A glutamate stood out among the leucines and aromatic rings of this binding site, a charged side chain on a largely greasy helical surface. It belonged to the target, an ATP-cone domain-containing protein from Candidatus Lokiarchaeota.

Target sequence: MFEEKIYDSLPEVHYKDKKSGIVKKDKFDPNRIYISLLKETELSEQDVEKITIDVFRFITSSNLKILTAPLIRELVSYTLSKFGFEIARLKNTRIGFPYKDLEEKFAESNDMDELKEFIYTGVIDEFKEVKKLIESSDNSN

Starting binder, an 88-residue minibinder of four helices: NALRRIIEEIAKRYPDSPIVQAFIASGYPKALGLYYIIARIKNLLELLKILPDRSEKMKMFIELVEEMIEELEELLEEVEEEERRRRR

Predicted starting complex, target first:
Amino acid sequence: MFEEKIYDSLPEVHYKDKKSGIVKKDKFDPNRIYISLLKETELSEQDVEKITIDVFRFITSSNLKILTAPLIRELVSYTLSKFGFEIARLKNTRIGFPYKDLEEKFAESNDMDELKEFIYTGVIDEFKEVKKLIESSDNSN
Amino acid sequence: NALRRIIEEIAKRYPDSPIVQAFIASGYPKALGLYYIIARIKNLLELLKILPDRSEKMKMFIELVEEMIEELEELLEEVEEEERRRRR
Repeated sequence: MFEEKIYDSLPEVHYKDKKSGIVKKDKFDPNRIYISLLKETELSEQDVEKITIDVFRFITSSNLKILTAPLIRELVSYTLSKFGFEIARLKNTRIGFPYKDLEEKFAESNDMDELKEFIYTGVIDEFKEVKKLIESSDNSN
Repeated sequence: NALRRIIEEIAKRYPDSPIVQAFIASGYPKALGLYYIIARIKNLLELLKILPDRSEKMKMFIELVEEMIEELEELLEEVEEEERRRRR
């Protein structure tokens, strides 16, 4: 899909490894966007490709060196809106976990306290991840 | 600073994004995550309201999500007020 020389210039994606709890770094991989959209939305392969290419072009034309998964997802969401795919944008929204996980929890539980706690856990994890990125950026030159 | 530069670059491309505008309006690193999270939960609320489920369970869930947004907005106000006092 993308040439190897371009991959060497791609920004890093910082994320927290769920198994170890350690912040890890990886190169930006646009195929992850492609796969995620196919799994989480009802868009055609052709439309997913258009979104993925547009996000990739934005990232490679920018001076950005460090990305996070939430920021990439925000770019994807904005691109979905630009192309008029509003239902897909809403389904692609996360609060620390995929919307499908919330659907499953909602179907399983009638306890509003459990549902609130599930959402709060996702909110807290997202807030912690964004805070770590901000603090890391403030400490670097 | 790096996050500020990221927001500025995104704003050049997508100036109409409510999330981007909320990030720019924050000006404060602590508030940035709260703006982001609040916007995500508001998107969830929007989705829930257009789904066809009209059950009492869904109505209760929508009210719950609305309450969560209010709680987070109060926290955001506290964070923003703290930063203003710090600048004096």

The glutamate was target E74. None of these binders was made or assayed, so every structure and binding effect is a prediction. Each mutant was built on the reference, the best design up to that point, and compared with it. Mutated residues are always the binder's, and the residues they touch are the target's.

Mutant 1 was I19→V + E46→M. In helix 2, I19 lay against E74, while E46 in helix 3 touched L90 and formed a salt bridge with R89. The pair was predicted to be harmless and was not kept. V19 only grazed E74, and M46 lost the salt bridge, suggesting that the bridge was dispensable.

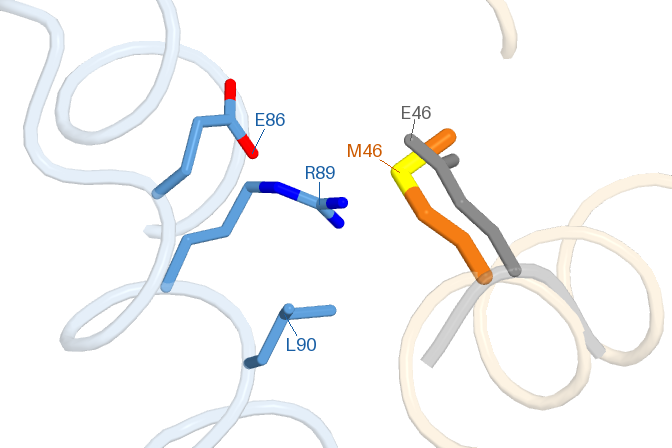
E46→M near target E86, R89 and L90, with the old side chain gray, the new one orange and target residues blue. In every panel, a dashed line is a polar contact in that particular model; the text counts only contacts that most of the models share.

Mutant 2 combined L32→V + R40→Q + E46→D + K57→L. L32 had no steady contact, R40 paired with E74, and E46 with R89. K57, in helix 4, hydrogen-bonded to N110 and the backbone of F106 and S109. This mutant ranked lower and could not be placed reliably on the target. Removing two positive charges and their polar contacts may have mattered, but no single mutation could be blamed.

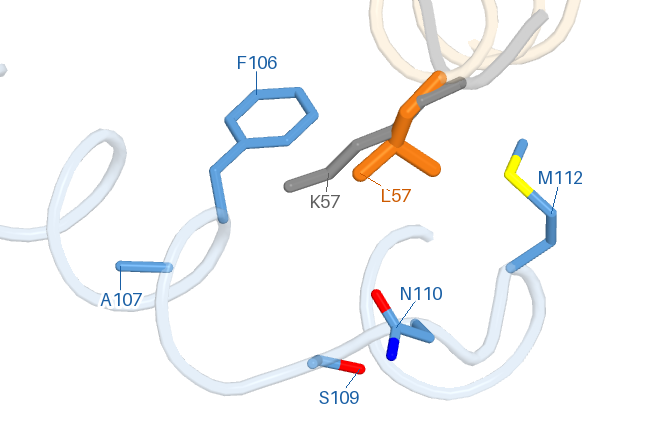
K57→L beside target F106, S109 and N110.

Mutant 3 carried I19→L + M60→R, at residues touching E74 and M112 respectively. It ranked far higher and became the reference. L19 reached L71 and L133 as well as E74, R60 stayed against M112, and the contacts of binder helix 1 rearranged. Leucine branches farther from the backbone than isoleucine, which plausibly suited this hydrophobic patch, although R60 may have contributed.

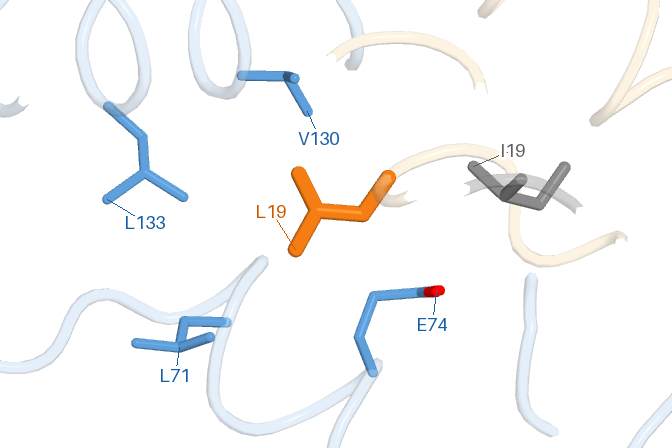
I19→L with target L71, E74, V130 and L133, the old binder overlaid on the new pose.

Mutant 4 tried I6→M + Y14→E + L19→K + L72→T. I6 in helix 1 touched F58, S62 and L64, and Y14 in the following loop touched S77 and R89. L19 held its new patch, and L72 in helix 4 met Y120. The set was expected to hurt badly. The binder shifted, and positions 6, 14 and 19 lost all steady contact, while T72 hydrogen-bonded to Y120. Putting charges where hydrophobic side chains had packed was a likely cause.

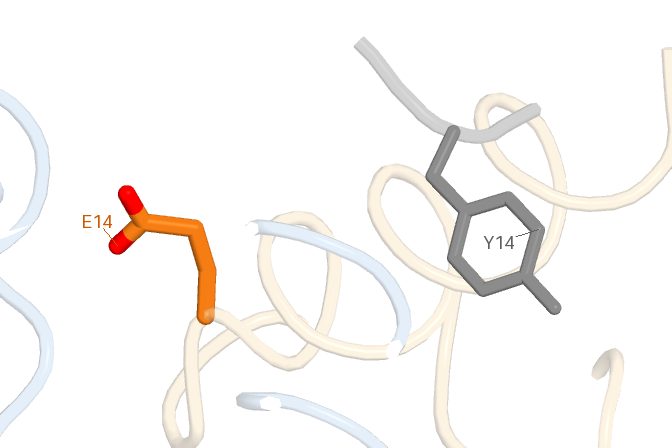
Y14→E, with the old binder overlaid on the new pose and no target residue near enough to draw.

Mutant 5 was Y14→L + L32→A + R40→K. Y14 hydrogen-bonded to R89, and L32 now touched F127 and I134. R40 bridged to E74 and E126 and bonded to the R94 backbone. The combination ranked higher and was carried forward. L14 nestled against S77, Y78, S81 and R89, while A32 only brushed F127. K40 gave up E74 but kept E126 and the backbone bond. Broader packing at 14 or a better fit at 40 could have explained the gain.

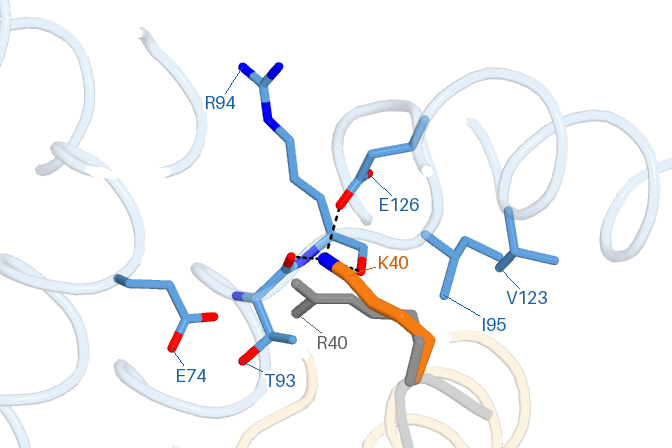
R40→K among target E74, R94, V123 and E126.

Mutant 6 introduced L44→I + R60→L + L72→G. L44 in helix 3 sat among I95, Y99, L102 and I119, R60 skimmed M112, and L72 met Y120. These mutations were predicted to be harmful. I44 lost Y99 and L102, G72 lost Y120, and L60 still scarcely reached M112. Poorer filling of the pocket probably contributed, and glycine also tends to weaken a helix.

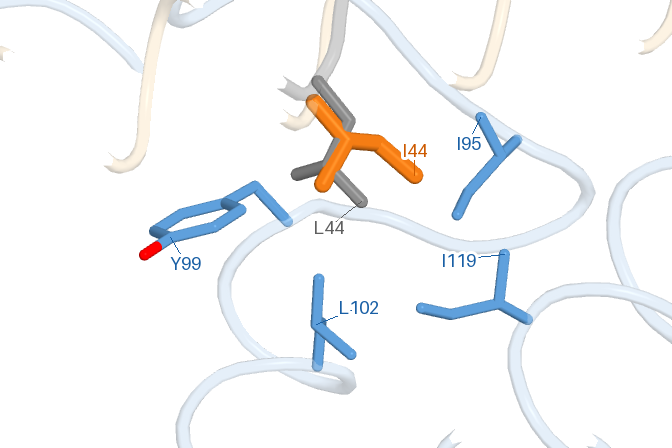
L44→I against target I95, Y99, L102 and I119.

Mutant 7 paired L51→E + L72→T, replacing a loop leucine on Y99 and the leucine on Y120. It was expected to help and became the reference. T72 hydrogen-bonded to Y120, and binder I37 and I41 gained contact with that tyrosine. E51 landed near the like-charged E103, so the gain more plausibly came from around Y120. The same threonine bond had not rescued mutant 4.

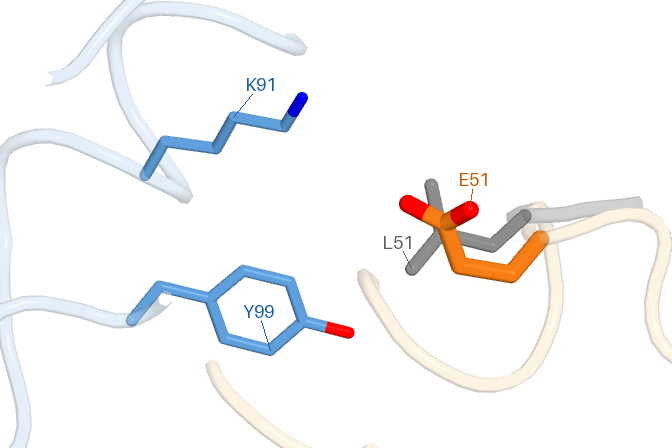
L51→E near target K91 and Y99.

Mutant 8 brought together A2→E + R4→T + Q21→L + S26→R. A2 in helix 1 touched L64, the loop residue S26 grazed I134, and R4 and Q21 had no steady partners. Ranking higher, it took over as the reference. E2 hydrogen-bonded to the N63 backbone, and R26 lay along I134 and formed a salt bridge with D138. T4 hardly reached S137, and L21 made no steady contact. The new polar links at the rim seemed the likeliest contributors.

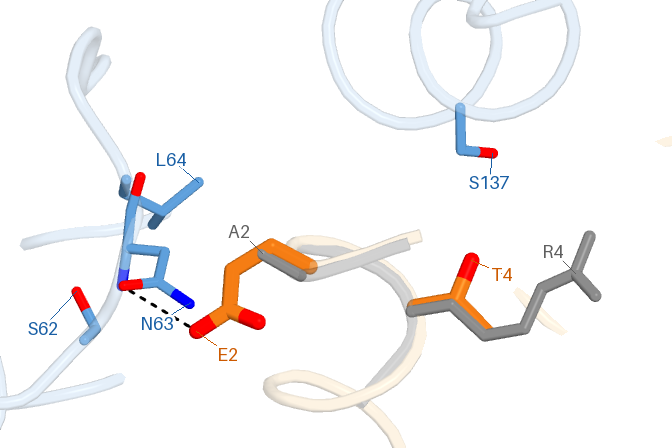
A2→E and R4→T near target N63, L64 and S137.

Mutant 9 was I6→R + R13→K + S17→R + D53→Q. I6 rested on F58 and L64, and R13 in helix 1 on Y78, S81 and K82. In the loops, S17 hydrogen-bonded to E74 and D53 brushed F106. The mutant ranked far lower. R6 touched only N63, K13 only Y78, and R17 and Q53 nothing steadily. Binder E2 also lost its contacts. The loss of hydrophobic packing at 6 may have loosened this end of the interface.

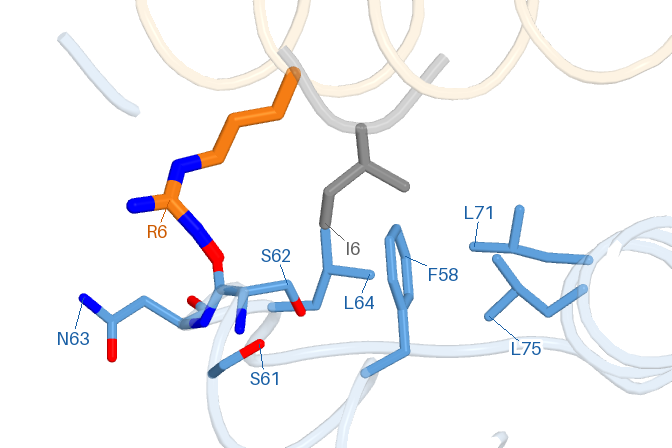
I6→R near target F58, N63 and L64.

Mutant 10 tested L3→M + L19→H + K57→L. L3 in helix 1 touched L71, L133 and S137, L19 touched E74 and L133, and K57 held its hydrogen bonds. The prediction was that these would be very harmful, and no reliable pose emerged. Both mutants containing K57→L lacked such a pose, perhaps because leucine cannot make those bonds, but the mutation was never tried alone.

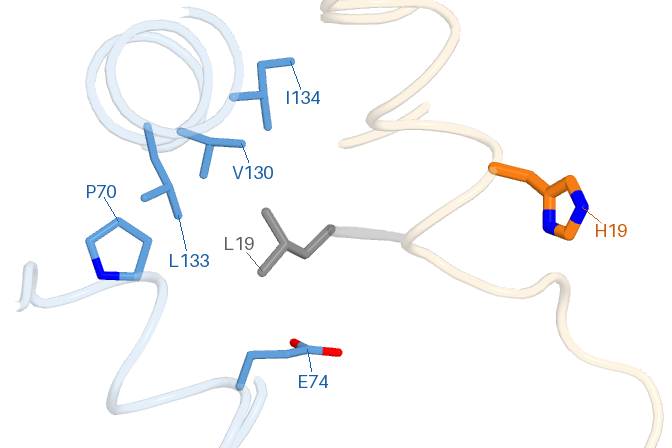
L19→H near target P70, E74 and L133, with the mutant overlaid on the earlier design's pose.

Mutant 11 carried E9→F + I50→W. E9 in helix 1 touched F58 and hydrogen-bonded to Y78, and I50 in helix 3 touched I87. It ranked about level, so the reference stayed. F9 lay against F58 and Y78, and W50 against I87. The large rings found no new partners, which may be why they added nothing.

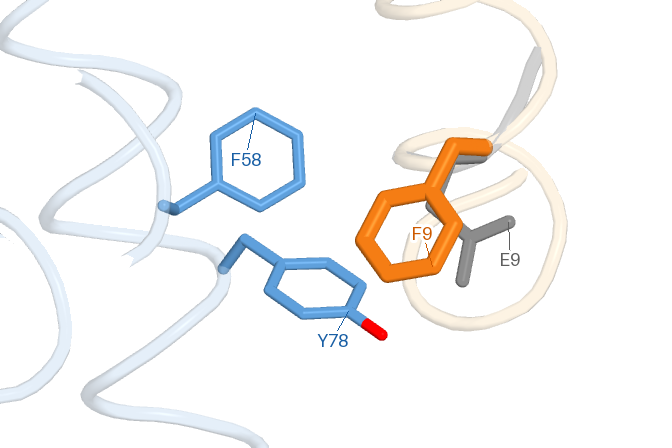
E9→F beside target F58 and Y78.

Mutant 12 was E9→R + K40→A. E9 had its bond to Y78, while K40 bonded to the T93 and R94 backbone, touched V123 and paired with E126. The two were expected to hurt. R9 kept only F58 and A40 only V123, and binder Y36 lost its hydrogen bond to E126. Since mutant 11 had tolerated losing the Y78 bond, the missing lysine was the stronger suspect.

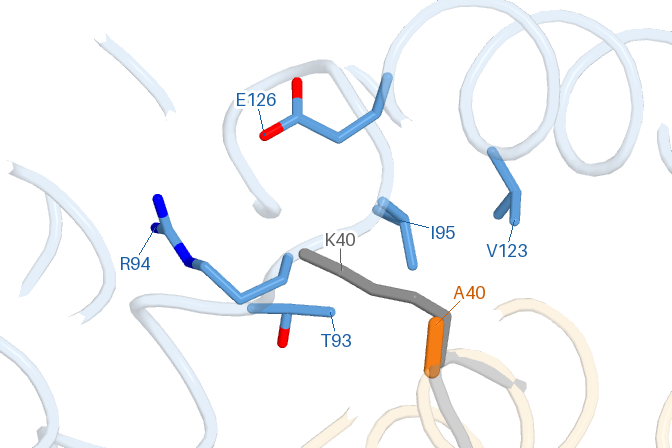
K40→A among target T93, R94, V123 and E126.

Mutant 13 combined L3→F + K40→R, changing the leucine on L71, L133 and S137 and the lysine between the backbone and E126. It ranked far lower. F3 kept the same partners, and R40 kept E126 and the T93 bond while losing the one to R94. Crowding by the bulkier side chains was possible, but the contacts did not explain so large a drop.

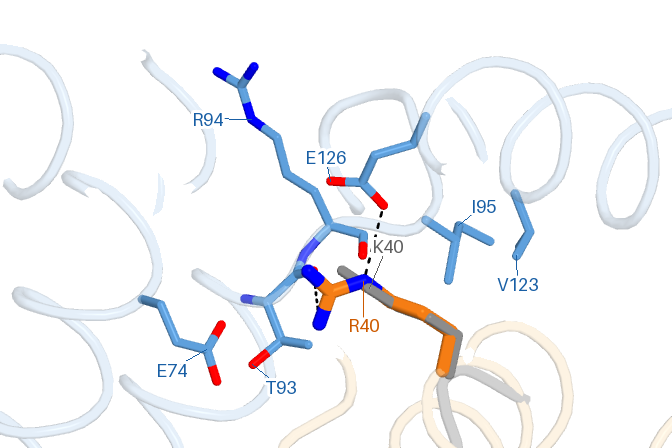
K40→R among target T93, R94, I95 and E126.

Mutant 14 tried I10→M + I37→E. I10 in helix 1 touched E74, L75 and Y78, and I37 in helix 3 touched Y120 and V123. These were predicted to be harmless but were not adopted. M10 retained all its partners, suggesting that another hydrophobic shape could serve there, while E37 kept only V123.

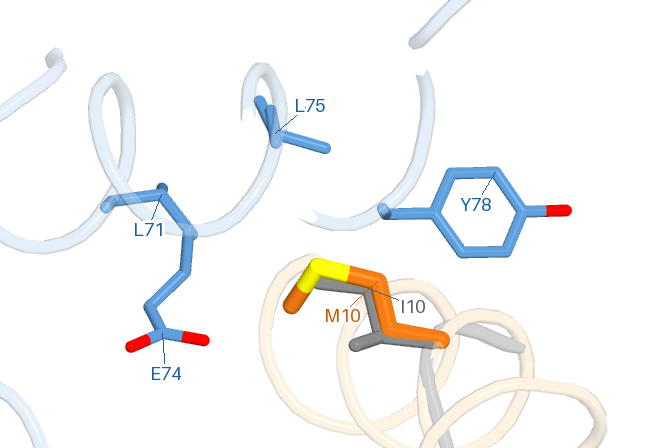
I10→M beside target E74, L75 and Y78.

Mutant 15 was R13→I + L75→A. R13 lay across Y78, S81 and K82, and binder L75 in helix 4 had no steady contact. The ranking hardly moved, and the reference stood. I13 touched the same residues, so packing rather than charge was probably what arginine had supplied.

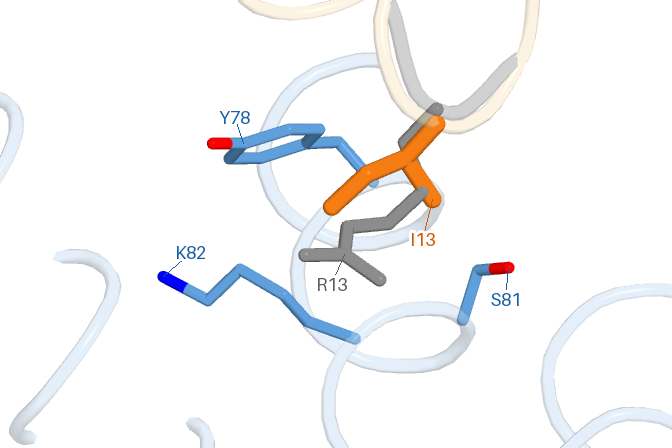
R13→I against target Y78, S81 and K82.

Mutant 16 introduced R13→F + L19→F, at the arginine on Y78, S81 and K82 and the leucine on E74 and L133. Together they were predicted to be harmful. F13 stayed with the same neighbors, and F19 added P70, L71 and V130. However, binder I10 lost E74, F23 lost S137, and K40 lost its T93 bond. The rings may have gained their contacts by displacing others.

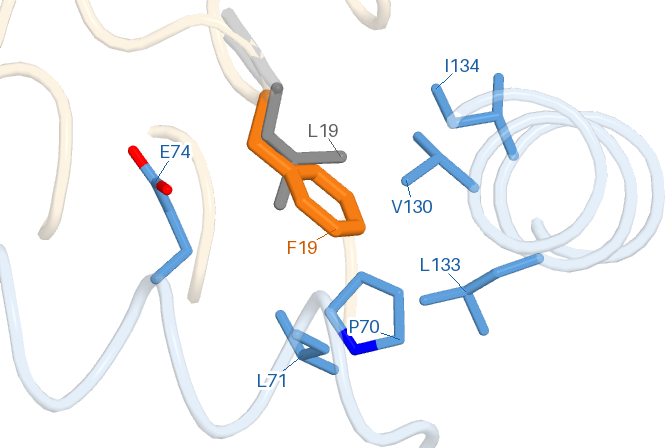
L19→F among target P70, L71, E74, V130 and L133.

Mutant 17 was K40→M + I50→V + F61→V. K40 held its polar network, I50 touched I87, and F61 in helix 4 sat among L102, F106, M112, L115 and I119. This mutant ranked lower. M40 packed without polar bonds, V50 kept I87, and V61 reached only F106. Either the lost charge or the underfilled pocket could have been responsible.

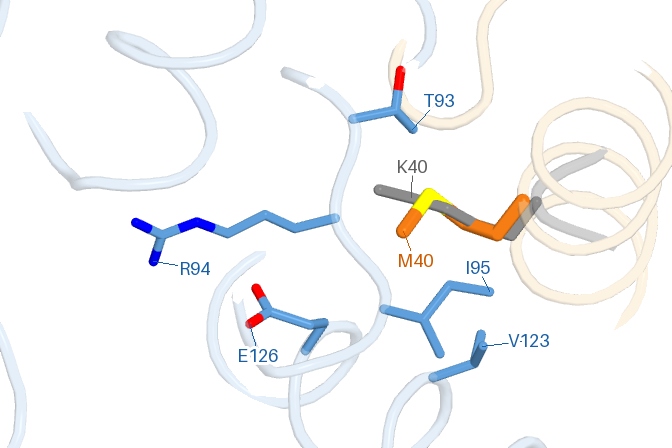
K40→M among target T93, R94, I95, V123 and E126.

Mutant 8 was therefore the best design overall. It ranked far higher than the start, with a confidently predicted interface, and carried A2→E + R4→T + Y14→L + I19→L + Q21→L + S26→R + L32→A + R40→K + L51→E + M60→R + L72→T.

Final sequence: NELTRIIEEIAKRLPDSPLVLAFIARGYPKAAGLYYIIAKIKNLLELLKIEPDRSEKMKRFIELVEEMIEETEELLEEVEEEERRRRR

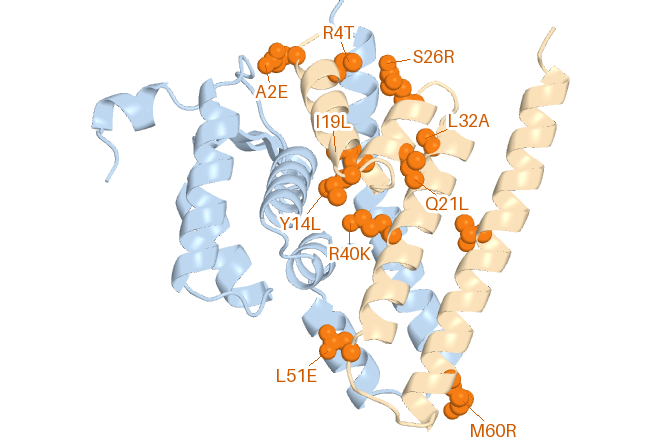
The whole final complex, with the target pale blue, the binder pale orange and side chains that differ from the start as orange spheres.

The predictions favored a binder that covered two hydrophobic regions, although no mutation was tested alone. Binder L3, I6, I10, L14 and L19 covered the region around target F58, L71, Y78 and L133, where medium-sized aliphatic side chains did best. Binder L44 and the aromatic F61 filled the region around target Y99, L102, F106 and I119.

The favored polar anchors were lysine at binder position 40, for target E126 and the T93 and R94 backbone, and lysine at 57, for the backbone near target N110. At the edges, the higher-ranking designs had binder T72 on target Y120, E2 on N63 and R26 on D138. Binder positions 9, 13, 37, 46 and 50 tolerated some substitution. The predictions argued against charges at 6, 14 or 19, rings at 3 or 19, reshaping 44, shrinking 61, and replacing either anchoring lysine.